Side-chain changes at the interface of a minibinder with CcmA

The starting design was a 70-residue minibinder that laid two helices against CcmA, the cytochrome c biogenesis heme-transporting ATPase of Pseudomonadota. All structures described here, and all gains, losses and neutral effects, were computed rather than measured.

Target sequence: MLEVTELACLRGDRMLFADVALTVRPGELVRIAGPNGVGKTSLLRLLCGLGMPEHGQVSWKGVRIDRAREAFHRDTLYLGHAAALNDLLSPLENLRFAAACHGLSADVGQSELALERIGLGPQRDLPAKVLSQGQRRRVGLARLYLSENVPLWILDEPFTALDVTAVRDLAEWLDAHCARGGMVVMTTHQDVPFATPMRTVDLAESAC

Starting binder sequence: RKEIERLFEEYEEEQERLFNAFAVQFKANKAAGGTFEQSNAIVAGFHQAFEQALRQFQADYDRLREELEQ

Structure prediction before any mutation:
Amino acid sequence: MLEVTELACLRGDRMLFADVALTVRPGELVRIAGPNGVGKTSLLRLLCGLGMPEHGQVSWKGVRIDRAREAFHRDTLYLGHAAALNDLLSPLENLRFAAACHGLSADVGQSELALERIGLGPQRDLPAKVLSQGQRRRVGLARLYLSENVPLWILDEPFTALDVTAVRDLAEWLDAHCARGGMVVMTTHQDVPFATPMRTVDLAESAC
Amino acid sequence: RKEIERLFEEYEEEQERLFNAFAVQFKANKAAGGTFEQSNAIVAGFHQAFEQALRQFQADYDRLREELEQ
Repeated sequence: MLEVTELACLRGDRMLFADVALTVRPGELVRIAGPNGVGKTSLLRLLCGLGMPEHGQVSWKGVRIDRAREAFHRDTLYLGHAAALNDLLSPLENLRFAAACHGLSADVGQSELALERIGLGPQRDLPAKVLSQGQRRRVGLARLYLSENVPLWILDEPFTALDVTAVRDLAEWLDAHCARGGMVVMTTHQDVPFATPMRTVDLAESAC
Repeated sequence: RKEIERLFEEYEEEQERLFNAFAVQFKANKAAGGTFEQSNAIVAGFHQAFEQALRQFQADYDRLREELEQ
């Protein structure tokens, strides 16, 4: 269970938001809503322990994440706005290394299947530098298909630059994750249908 | 406070540095005809380096946080 209490965030000298409270329980799908610039990405980074809040705290399984980053990192998959790829590596190599560094067992076959699911089967051995920005984004998203044992997924605009088929496949995978007791926190501009009830937290209501 | 913000920045830079070093070493090994075991050893070594970087970051964070609370 992820617990957020009285969370506040500065960007430079400006308070982006304050008094954010949120609980994410096993099986829950949570959407963080609000206009661009309200601090959605800043909130997701705080939930991942990738920044210091001005006030409040984030706890995972009853432990503050800033006190136990190693254990929290093992339980958390963060897919941010920027593709975290190395241009010398192929999609397959990028994906396998990312999975290995997260302590996941992802053999070549599982990694190839993940790339096929996100529509990158033909590109699996090309250097990432020759991929379009949309294709590079999809290499990052392929990690989700290897991460079923990572309970908390934090996703920044995961549906951007995906075609209709890929959006449907990813949405079904998110539903399956929640059905297994996983937890998803995401931002999205798209109205994507889910079988899992979606809770919306409007960050504009906490904006400063 | 600025010291903690710098610590987050340094951690992110170290992760980038390690990933770039991995990519260079991994591709050089494949170009030299390296075996699957040699490739796996490179992955395992850099995985350990990433874990060590996170542990060091946590230790530095704990020290600075305690200094601020005094």

On the binder's first helix, Ile4 and Phe8 met the target loop from Leu50 to Met52, while Phe19, Asn20 and Ala23 met the loop around Asn86. On its second helix, Phe46, His47 and Phe50 faced the target helix bearing Phe97 and Cys101, and Leu54, Gln58 and Tyr61 lay along the target's Asp66 to His73. Each variant was made from, and compared with, the best design so far, termed the incumbent.

Phe26Tyr with Arg65Met appeared to improve predicted binding, and both changes were carried forward. Tyr26 rested against the target's Glu93, as the phenylalanine had. Arg65 had been close to the target's Arg67, whereas Met65 packed against its Met52. Trading charge repulsion for a nonpolar contact plausibly helped, although the two changes were not tested apart.

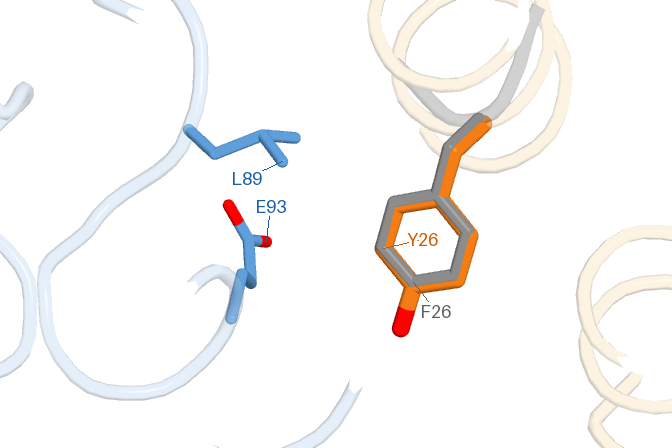
Phe26Tyr beside target Leu89 and Glu93, with the old side chain gray, the new one orange and target residues blue. Each close-up shows one of several predicted models, with close polar atoms joined by dashes; the description keeps to bonds found in a majority of the models.

The next variant combined Phe50Val and Glu51Leu; relative to the incumbent, predicted binding improved, and both were kept. Val50 gave up the ring's contact with target Phe97 and only grazed His73 and Cys101, which hardly explained a gain. Leu51, however, removed a negative charge near the target's Glu70, and the binder's Phe8 gained contact with target Met52.

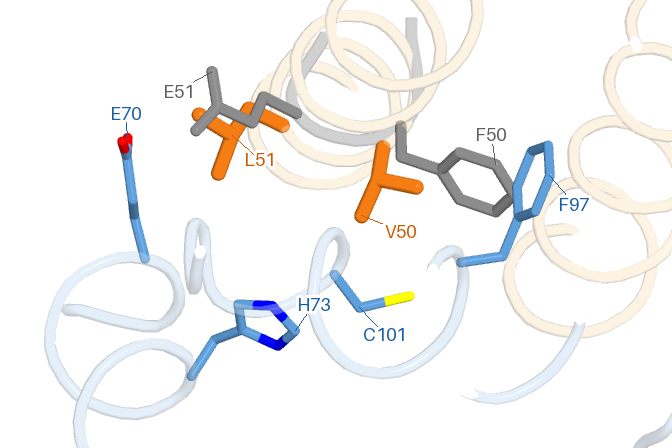
Phe50Val and Glu51Leu with target Glu70, His73, Phe97 and Cys101.

With Val43Glu and Tyr61Asn installed, the binder was predicted to be inferior, and the incumbent stood. Glu43 retained valine's contacts with target Arg96 and Phe97, reached Ala100 and formed a salt bridge to Arg96. Asn61 hydrogen-bonded to target Arg69 but lost tyrosine's packing against Met52, Asp66 and Arg69 and its hydrogen bond to Asp66. Losing that ring may have outweighed the new bridge.

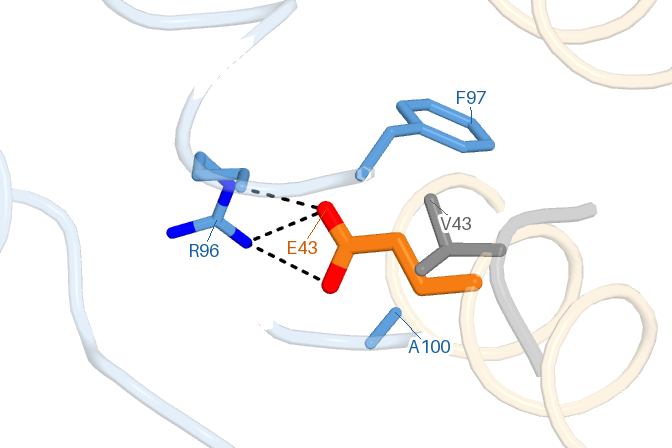
Val43Glu with target Arg96, Phe97 and Ala100.

Computed binding after Phe36Glu and Val43Leu improved, making this variant the incumbent. Phe36 had only brushed the target's Arg96, whereas Glu36 formed a salt bridge with it. Leu43 extended valine's packing on target Arg96 and Phe97 to Ala100. Matched charge and a larger nonpolar surface together seemed to outweigh the loss of the bridge between binder Lys30 and target Glu93.

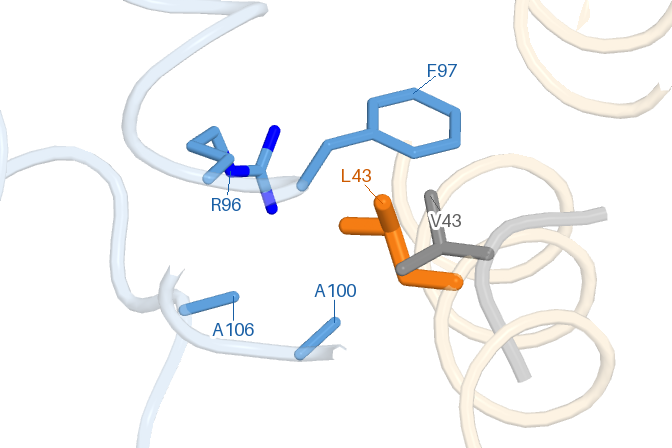
Val43Leu with target Arg96, Phe97, Ala100 and Ala106.

For the Phe8Gln and Ala23Leu variant, binding was expected to be weaker than the incumbent's, and it was set aside. Phe8 had covered target Leu50, Gly51 and Met52, but polar Gln8 merely skimmed that loop. Leu23 exchanged contact with target Asn86 for Phe97. The binder also lost Asn20's hydrogen bond to Asn86, Phe19's contact with Leu85 and Glu12's salt bridge to Arg45. Either change could have been responsible.

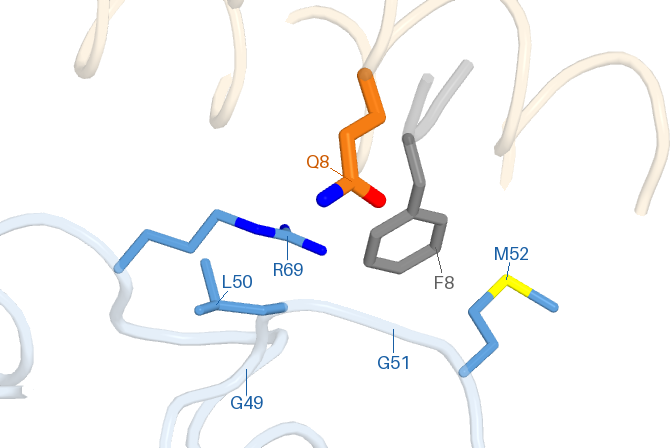
Phe8Gln with target Gly49, Leu50, Gly51, Met52 and Arg69.

Ala23Phe with His47Ser appeared to impair predicted binding severely, and neither was kept. Phe23 touched target Leu89 but no longer Asn86, and the binder's Asn20 and Phe19 again lost their respective links to Asn86 and Leu85. His47 had lain against target Ala100, His102 and Gly103, hydrogen-bonding to the Gly103 backbone. The shorter Ser47 reached only Ala100 and bonded to that backbone instead.

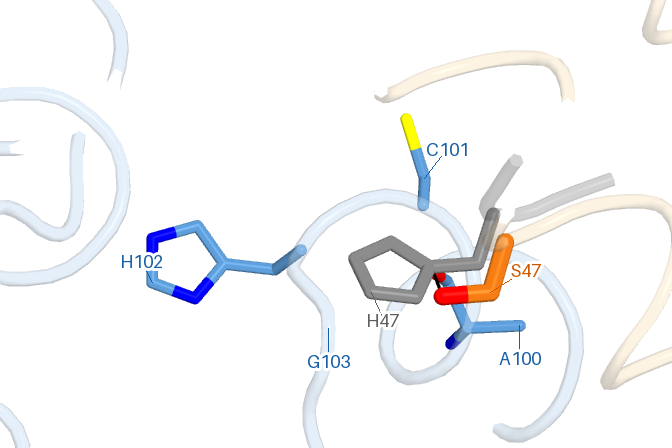
His47Ser with target Ala100, Cys101, His102 and Gly103.

Glu36Asp and Phe46Tyr came next; predicted binding was essentially unchanged, so the incumbent remained. Asp36, shorter by a methylene group, lost the salt bridge to target Arg96, while Tyr46 preserved the ring's packing against Phe97 and Cys101. The bridge therefore seemed dispensable, unless the tyrosine compensated for it.

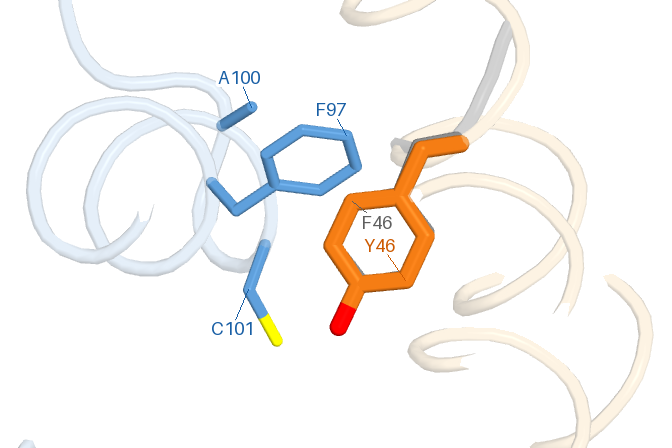
Phe46Tyr with target Phe97, Ala100 and Cys101.

With Tyr11His and His47Ser installed, the binder was predicted to be equivalent, and the incumbent was retained. Neither residue at position 11 made lasting contact with the target, and Ser47 again replaced histidine's wider contacts with packing and a backbone hydrogen bond at target Ala100. Because serine was tolerated here, Ala23Phe was the likely cause of the earlier large loss.

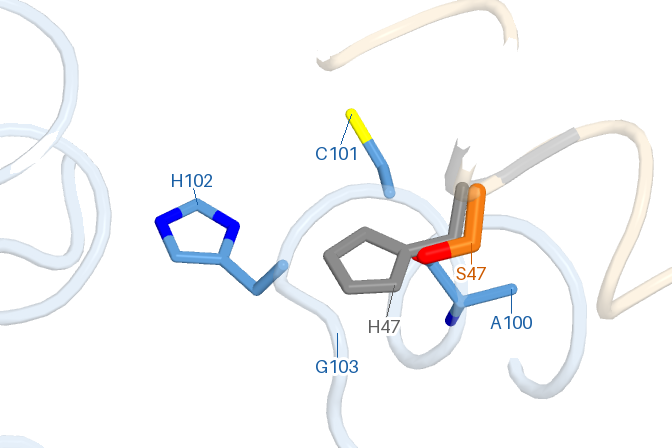
His47Ser beside target Ala100, Cys101, His102 and Gly103.

Modelled binding after Glu36Lys and Phe46Gln deteriorated, and the pair was dropped. Lys36 could not pair with the target's positively charged Arg96 and found no stable partner. Gln46 still touched target Phe97 and Cys101, but put a polar amide on a nonpolar patch. Hydrogen bonds from binder Tyr26 to Arg96 and His47 to Gly103 also disappeared. Since losing the bridge had been tolerated before, the missing ring or the reversed charge seemed the likelier cause.

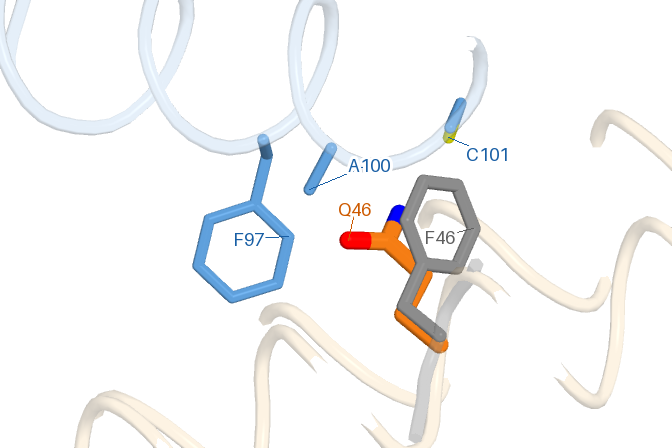
Phe46Gln with target Phe97, Ala100 and Cys101.

For the Ala23Val and Val50Arg variant, expected binding was weaker, and the incumbent stayed. Val23 kept alanine's contacts with target Asn86 and Leu89 and added Phe97, but the binder's Phe19 came away from Leu89 and its Phe22 from Phe97. Arg50 touched target Cys101 as valine had, with no salt bridge for its charge. Crowding at 23 and unpaired charge at 50 were both plausible costs.

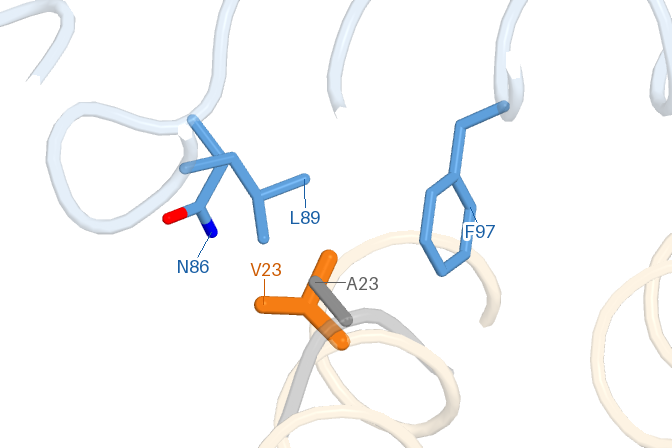
Ala23Val with target Asn86, Leu89 and Phe97.

Phe19Leu with Tyr26Phe appeared to have no appreciable effect on predicted binding and was not adopted. Leu19 held target Asn86 and Phe97 while releasing Leu85 and Leu89. Phe26 still lay against target Glu93 and Phe97 but lacked the hydroxyl to bond with Arg96. Neither that bond nor the ring at 19 seemed essential.

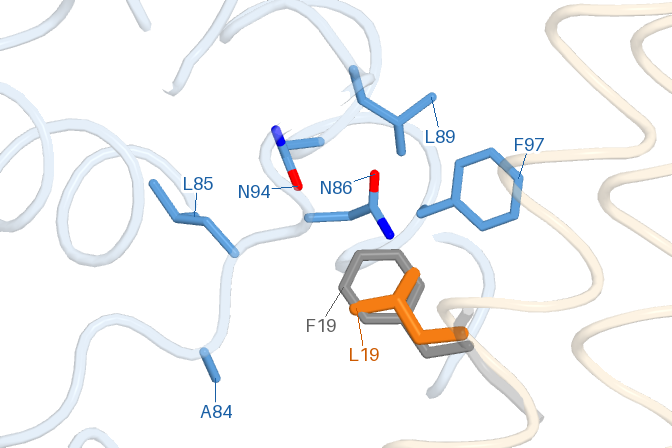
Phe19Leu with target Ala84, Leu85, Asn86, Leu89, Asn94 and Phe97.

Another variant paired Ala23His with Lys27Arg; relative to the incumbent, computed binding deteriorated, and it was discarded. His23 added contact with target Phe97 and its own hydrogen bond to Asn86, but the binder lost Asn20's bond to that residue and Phe19's contact with Leu85. Arg27 stayed against target Leu89 without lysine's salt bridge to Glu93, so conserving the charge did not conserve the interaction.

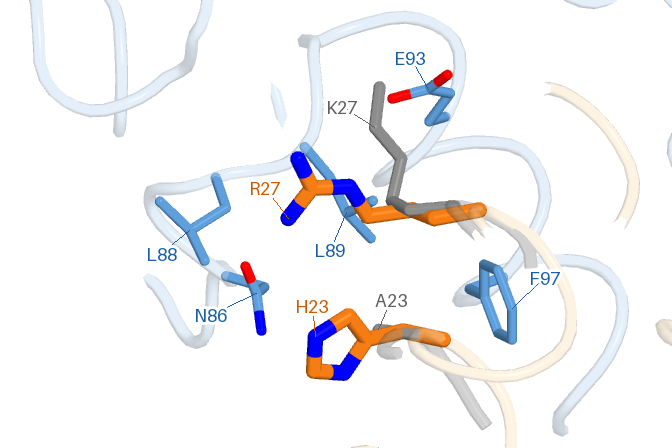
Ala23His and Lys27Arg with target Asn86, Leu88, Leu89, Glu93 and Phe97.

With Ala23Met and Leu54Tyr installed, the binder was predicted to be far inferior, and both were rejected. Tyr54 maintained leucine's contacts with target Arg69, Glu70 and His73 and added a hydrogen bond to the Arg69 backbone. Met23 lost touch with target Asn86, while binder Phe19, Asn20 and Phe22 lost their links to Leu85, Asn86 and Phe97, respectively. This again suggested crowding at 23, though a cost from the larger Tyr54 could not be excluded.

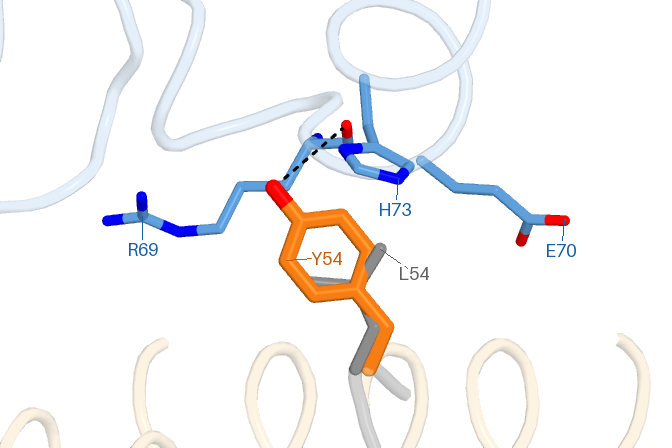
Leu54Tyr with target Arg69, Glu70 and His73.

Predicted binding after Gly45Ala and Arg55Glu remained comparable, leaving the incumbent in place. Position 45 had no persistent target contact before or after. Glu55 gave up arginine's packing and salt bridge with target Glu70 at little apparent cost, perhaps because water competes well for such charged groups.

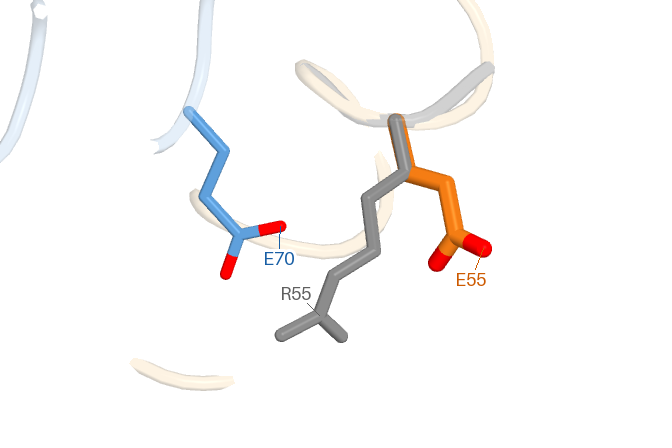
Arg55Glu with target Glu70.

For the Phe46Val and Phe57Gln variant, binding was expected to be far weaker than the incumbent's, and it was not retained. Val46 touched target Ala100 and Cys101 but no longer Phe97, and Gln57 scarcely reached Arg69, against which the ring had packed. The binder's Tyr26 and His47 also lost their hydrogen bonds to the target. Removing aromatic surface at both sites probably drove the decline, in unknown proportions.

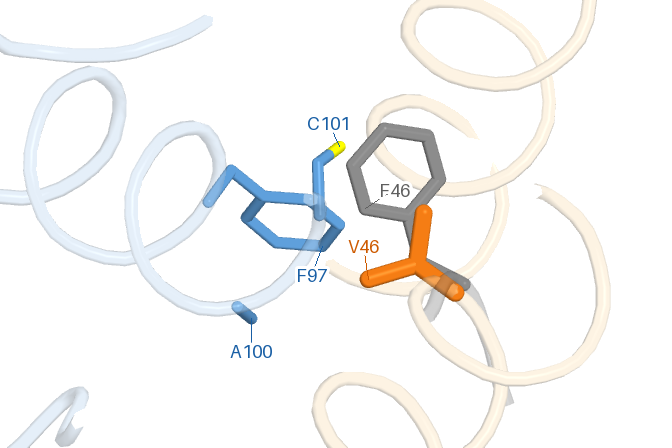
Phe46Val with target Phe97, Ala100 and Cys101.

The best design overall was thus the fourth variant, carrying Phe26Tyr, Phe36Glu, Val43Leu, Phe50Val, Glu51Leu and Arg65Met. Its interface was modelled with confidence, and its predicted binding was far better than that of the starting design.

Final binder sequence: RKEIERLFEEYEEEQERLFNAFAVQYKANKAAGGTEEQSNAILAGFHQAVLQALRQFQADYDRLMEELEQ

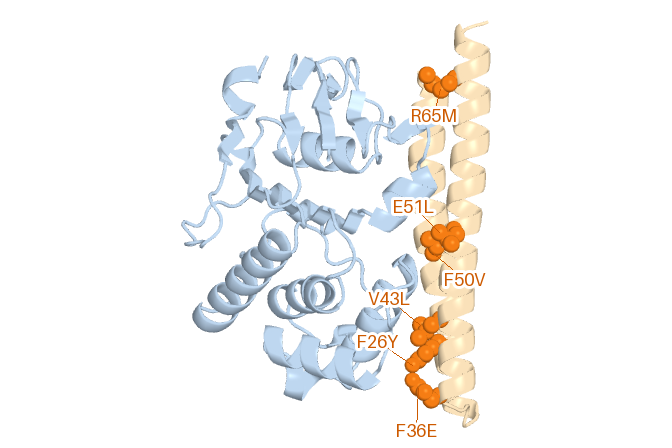
The final complex, with the target pale blue, the binder pale orange and side chains that differ from the start as orange spheres.

The predictions favored a binder that covered the target's Phe97, Ala100 and Cys101 with largely nonpolar side chains: phenylalanine or leucine at 19, leucine at 43, valine at 50 and aromatic rings at 26 and 46. They also favored keeping Phe8 on the target's Leu50 loop and Phe57 and Tyr61 against its Arg69. Every variant that put an amide in place of a ring at 8, 46, 57 or 61 fared worse, although each carried a second change. With the same caveat, binder position 23 was best left as alanine, since all larger residues accompanied a decline and all but valine came with the loss of Asn20's hydrogen bond to target Asn86.

The favored designs also avoided like charges near the target's Arg67 and Glu70, using methionine at 65 and leucine at 51. They paired Lys27 with target Glu93 and Glu36 with target Arg96, yet the salt bridges from 36 and 55 could each be lost, and histidine at 47 exchanged for serine, with little predicted effect. The main things to avoid were bulk at 23, polar replacements for the interface rings and repulsive charge pairs.